User: How does this minibinder sit on its target, a DUF4180 domain-containing protein from Alphaproteobacteria?

Target: MIVYNLHGERVAEVGERGAPLDSERDAVELIAEAISSDARFVAIPAERLSQDFFRLSTKKAGEFIQKFVNYRLRLAILGDISTHVQSSEPLAAFVAESNRGKSIWFVRDSHELHARLAPPALASAD

Starting design: MERLEKFIRLILDEFKDDPDFLEAAYQWGAIFYYLWSRIYGDADKVQKLFESVVKEKYEEKKKRR

Advisor: Two binder helices cover a largely helical site. On the first, Phe7, Leu10 and Ile11 lie along the target stretch from Glu89 to Glu97, while Glu14 and Phe15 meet the target's Leu56. On the second, Trp28 rests against the target's Leu56, Gly62 and Phe94, and Ile31, Tyr34, Leu35 and Ile39 continue the interface. Binder Arg3 and Asp18 form salt bridges with target Glu97 and Lys59, respectively. Every structure and binding outcome here is a prediction, with no measured affinity behind it.

User: What does Y34K+L35V+W36F do?

Advisor: It is predicted to strengthen binding and becomes the incumbent. Lys34 keeps the tyrosine's contact with target Val69 and hydrogen-bonds to Asn70, giving up Arg72, Ser103 and a backbone bond to Leu73. Val35 stays on target Ile104 but shifts from Phe94 and Ser98 to Val69 and Ser103. Phe36 meets the target's Phe94, Glu97 and Ser98, where tryptophan only grazed Glu97, and binder Tyr40 gains a hydrogen bond to Glu97. Smaller side chains may seat this helix better, though no single mutation can take the credit.

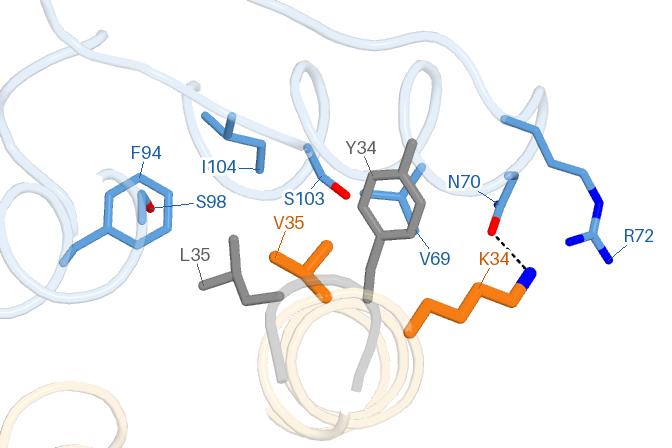
Y34K and L35V near target Val69, Asn70, Phe94 and Ile104, with old side chains gray, new ones orange and target residues blue. Here and below, any dashes link polar atoms that lie close in one sampled model; a bond that most other predictions lack is treated as absent in the text.

User: What happens with R38D?

Advisor: It ranks about the same, so the incumbent stays. Neither side chain holds a lasting contact with the target, which probably explains why reversing the charge matters little. Binder Lys34 loses its bond to target Asn70, and binder Arg3 its packing against Arg100, at no apparent cost.

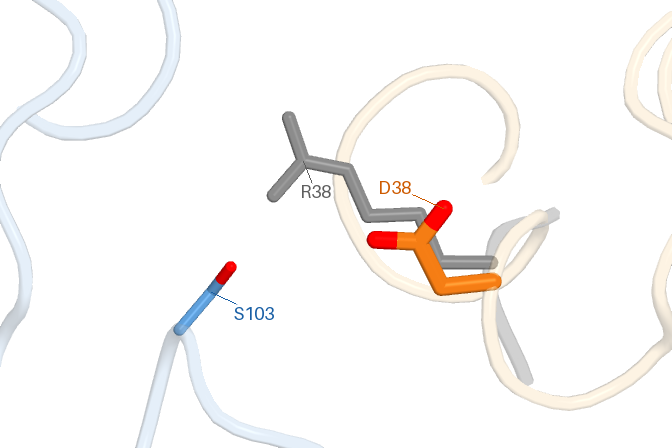
R38D with target Ser103.

User: And A24M?

Advisor: Predicted binding is essentially unchanged, and the mutation is not kept. Methionine lies against the target's Lys59, which alanine only brushed, and binder Asp20 gains a salt bridge to it. Extra contact with a flexible lysine seems to be worth little.

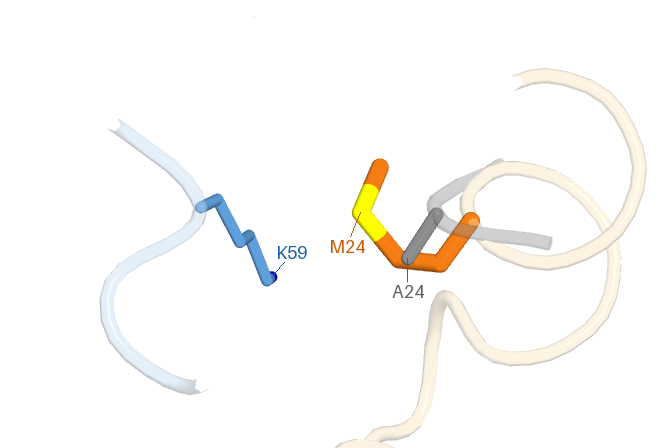
A24M beside target Lys59.

User: How does L10G+A24E+Y26F fare?

Advisor: It is expected to be a far weaker binder, and no reliable complex emerges. In the incumbent, Leu10 covers target Glu89 and Pro90, while Ala24 and Tyr26 hardly engage the target. Glycine removes that side chain and tends to destabilize helices, making it a plausible but unproven cause.

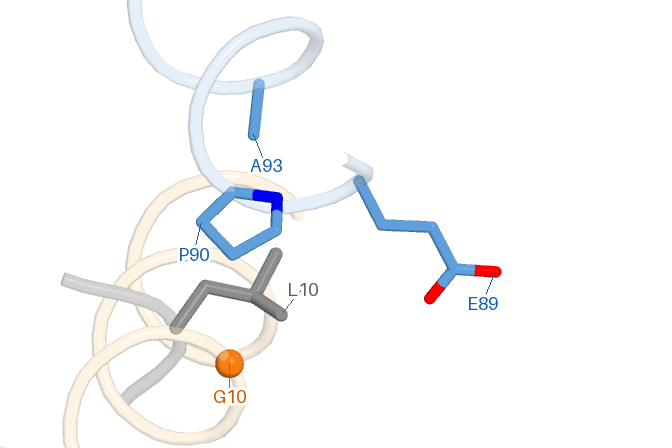
L10G with target Glu89, Pro90 and Ala93.

User: What about I39Q?

Advisor: It ranks level with the incumbent, which stays. Glutamine preserves the isoleucine's contacts with target Arg100 and Gly101 and adds hydrogen bonds to the side chain and backbone of Glu97. Those bonds may merely repay the cost of displacing water from polar groups.

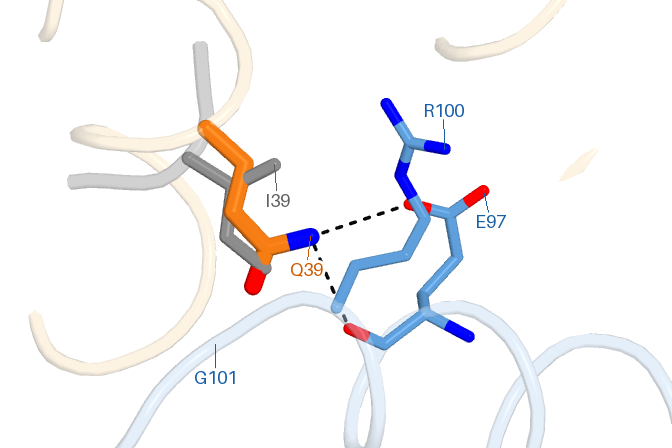
I39Q among target Glu97, Arg100 and Gly101.

User: What comes of F7V?

Advisor: This variant is expected to be a stronger binder and takes over as incumbent. Valine keeps the target's Ala93 and Glu97 but, in this model, loses Phe94. Binder Ile31 now reaches Phe94, and Trp28 reaches target Ala61, suggesting that removing the ring lets the core settle closer. The gain comes despite binder Lys34 leaving target Asn70 and approaching the like-charged Arg72.

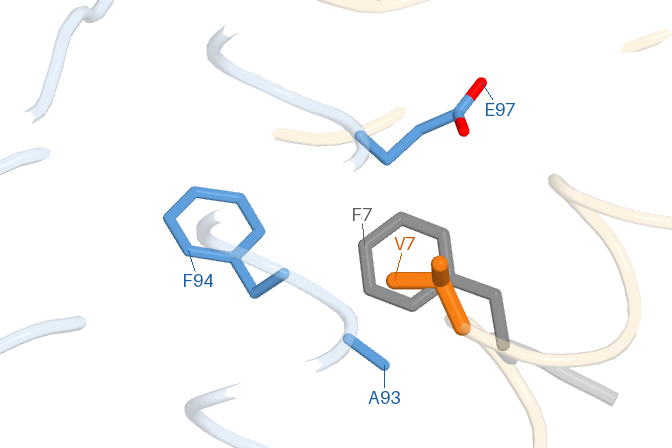
F7V against target Ala93, Phe94 and Glu97.

User: How about R3Y+F15L+W28Q?

Advisor: It ranks far worse, with no dependable placement on the target. The incumbent's Arg3 lies against target Glu97, Phe15 covers Leu56, Ser57 and Lys59, and Trp28 spans Leu56, Ala61, Gly62 and Phe94. Putting polar glutamine on that largely nonpolar patch looks costly, but the other mutations may contribute.

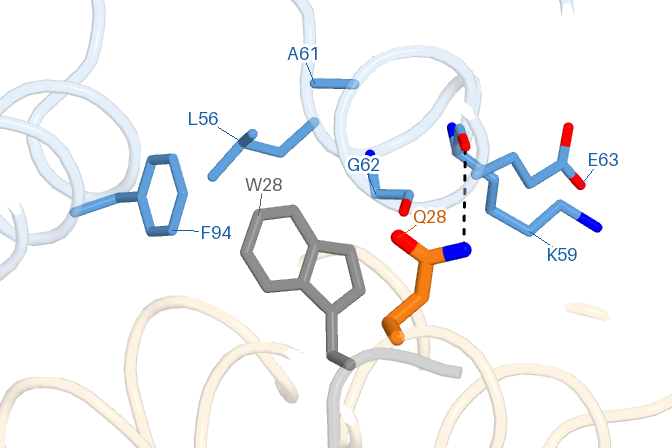
W28Q with target Leu56, Ala61, Gly62 and Phe94.

User: What does R38D do now that Val7 is in place?

Advisor: Again the ranking hardly moves, and Arg38 stays. Both side chains remain clear of the target, so the charge here appears unimportant in either background.

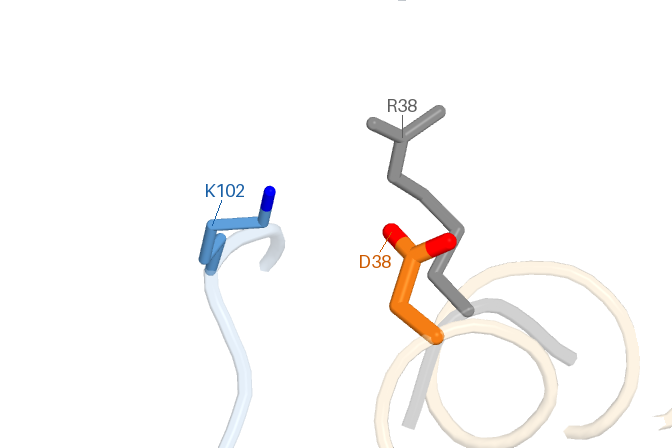
R38D with target Lys102.

User: And L10N+E14K+A30I?

Advisor: It is predicted to impair binding severely, leaving no trustworthy model of the complex. Asparagine replaces the nonpolar cover on target Glu89 and Pro90, lysine reverses a charge beside Leu56 and Pro90, and isoleucine adds bulk where alanine skimmed Gln66 and Val69. Any could be responsible, although both variants that replace binder Leu10 fare badly.

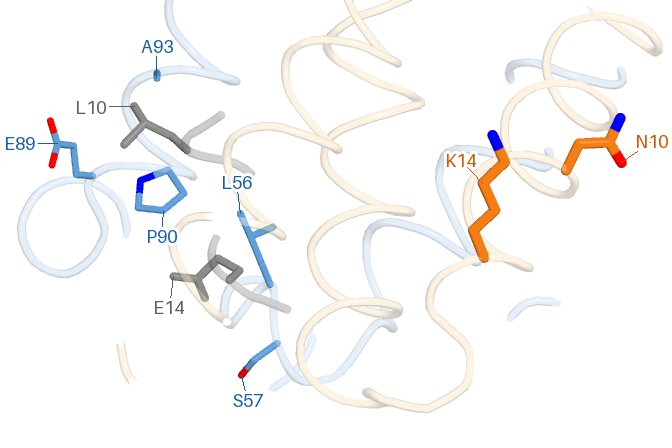
E14K and L10N, with the variant laid onto the earlier design's pose, near target Leu56, Glu89 and Pro90.

User: What is the outcome for V7I+A24D+I39Q?

Advisor: It ranks worse. Ile7 touches the same target residues as valine, Asp24 forms a salt bridge with target Lys59, and Gln39 again bonds to Glu97 while losing Arg100. Meanwhile, binder Trp28 loses target Ala61, and Ile11 moves from Pro90 to Phe94. Since I39Q was neutral alone on an earlier incumbent, suspicion falls on the other mutations, perhaps renewed crowding at position 7.

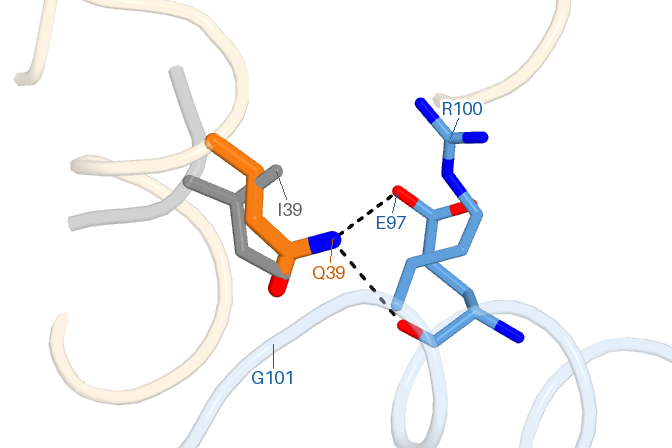
I39Q with target Glu97, Arg100 and Gly101.

User: What does I11F do?

Advisor: It is predicted to weaken binding sharply. Isoleucine touched the target's Pro90, and phenylalanine adds Leu56 and Phe94. Binder Phe32 also reaches Phe94, while Phe15 loses target Ser57. The added contacts don't explain the decline, though a ring may strain the fit in an area that Trp28 already occupies.

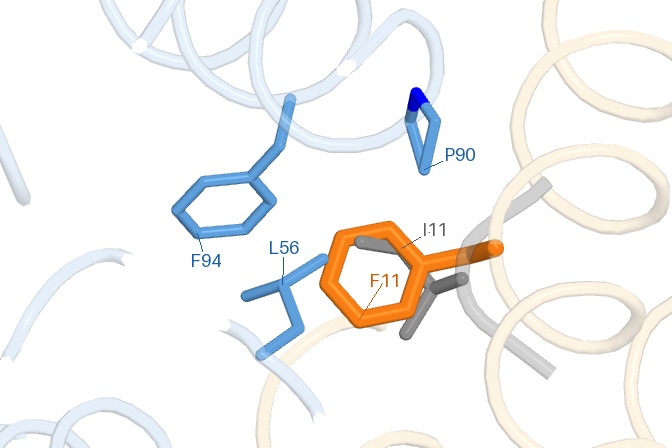
I11F among target Leu56, Pro90 and Phe94.

User: How does F15V+Q27H+A30S compare?

Advisor: It is expected to be a weaker binder. Val15 only grazes target Leu56, Ser57 and Lys59, which phenylalanine covered. His27 keeps target Glu63 and adds Gln66, while Ser30 stays as marginal as alanine. Binder Trp28 also loses target Ala61. The shortened side chain at 15 is the likeliest cause, though it is not isolated.

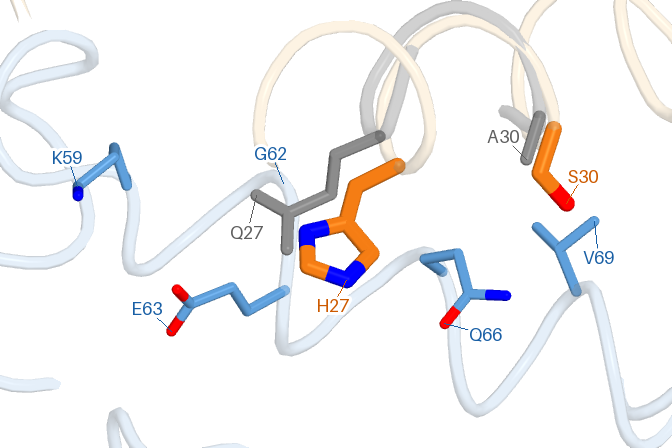
Q27H and A30S near target Glu63, Gln66 and Val69.

User: What about R65Q?

Advisor: It is predicted to improve binding and becomes the incumbent. This is the binder's terminal residue, and neither arginine nor glutamine engages the target, so contacts offer no explanation. Removing a positive charge might suit a site bearing several lysines and arginines, but that is speculative, especially as R38D made no difference.

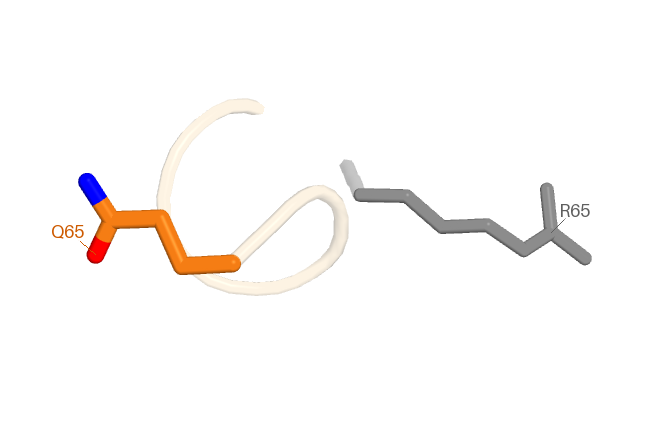
R65Q, with the old binder laid onto the new pose and no target residue near enough to draw.

User: And E14F?

Advisor: It ranks worse. Phenylalanine keeps the glutamate's contacts with target Leu56 and Pro90 and adds Ser57. However, binder Phe15 loses Ser57, Trp28 loses target Ala61, and Val35 loses Ile104. The ring seems to gain its contact by unsettling the rest of the interface.

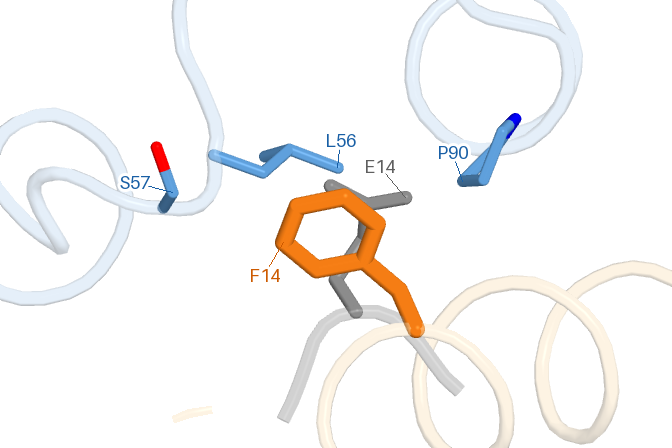
E14F beside target Leu56, Ser57 and Pro90.

User: What happens with W28L?

Advisor: It is expected to be a much weaker binder. Tryptophan spanned the target's Leu56, Ala61, Gly62 and Phe94, whereas leucine holds none of them. Binder Ile31 also loses Gly62, and Ile11 reaching Leu56 and Phe94 does not compensate. Being hydrophobic appears insufficient here: the patch seems to need a broad ring, which also fits the result with glutamine.

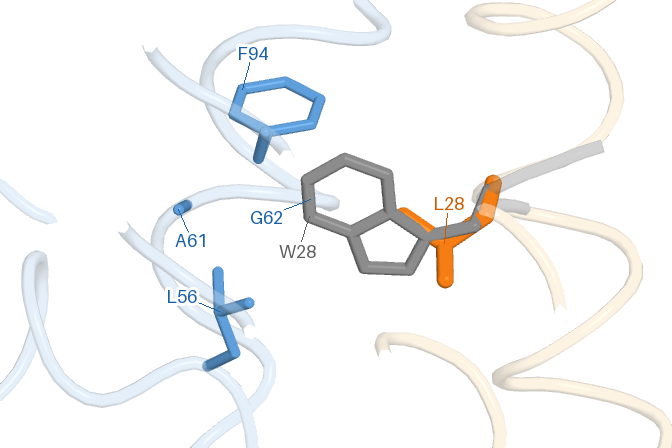
W28L with target Leu56, Ala61, Gly62 and Phe94.

User: How does E14M fare?

Advisor: It is predicted to weaken binding. Like phenylalanine, methionine adds target Ser57 to Leu56 and Pro90, and binder Trp28 again loses Ala61. Binder Ile11 also shifts from Pro90 to Phe94. Even a flexible hydrophobic side chain appears to disturb the fit, so glutamate may suit this spot by touching the target while keeping its charge in water.

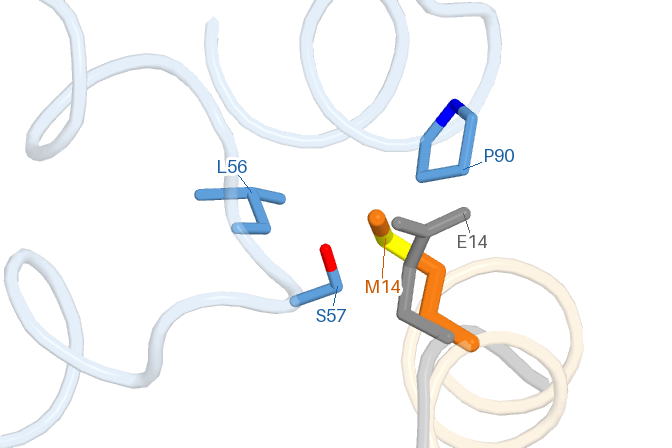
E14M beside target Leu56, Ser57 and Pro90.

User: Which design is best overall?

Advisor: The one carrying F7V+Y34K+L35V+W36F+R65Q. It ranks far better than the start, and its interface is modelled with confidence.

Final design: MERLEKVIRLILDEFKDDPDFLEAAYQWGAIFYKVFSRIYGDADKVQKLFESVVKEKYEEKKKRQ

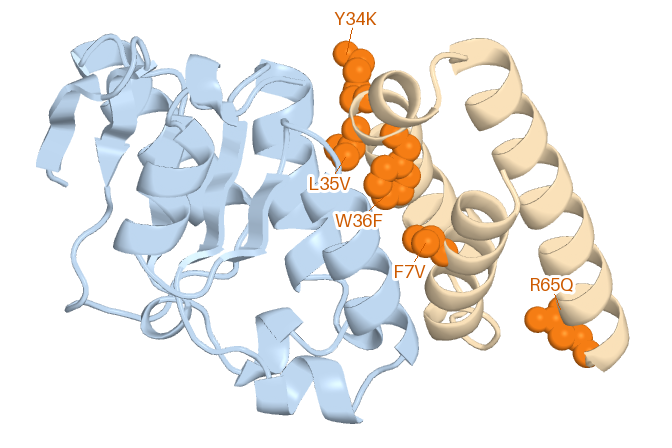
The final complex, with the target pale blue, the binder pale orange and side chains that differ from the start as orange spheres.

User: What does this target want from a binder?

Advisor: The predictions favor a snug nonpolar core over the target's Leu56, Gly62, Pro90 and Phe94. The clearest preferences in the binder are a broad tryptophan at 28, a small valine at 7, isoleucine over phenylalanine at 11, and glutamate over hydrophobic replacements at 14. Leu10 and Phe15 look worth keeping, though they changed only in combinations. Lys34, Val35 and Phe36 are favored as a set, and Gln65 for unclear reasons.

Around that core, binder Arg3 and Tyr40 pair with target Glu97, and Asp18 with Lys59. Binder positions 24, 38 and 39 tolerate the single mutations tried, without benefit. The predictions argue against shrinking Trp28, placing rings at 7, 11 or 14, or assuming that added contacts mean tighter binding.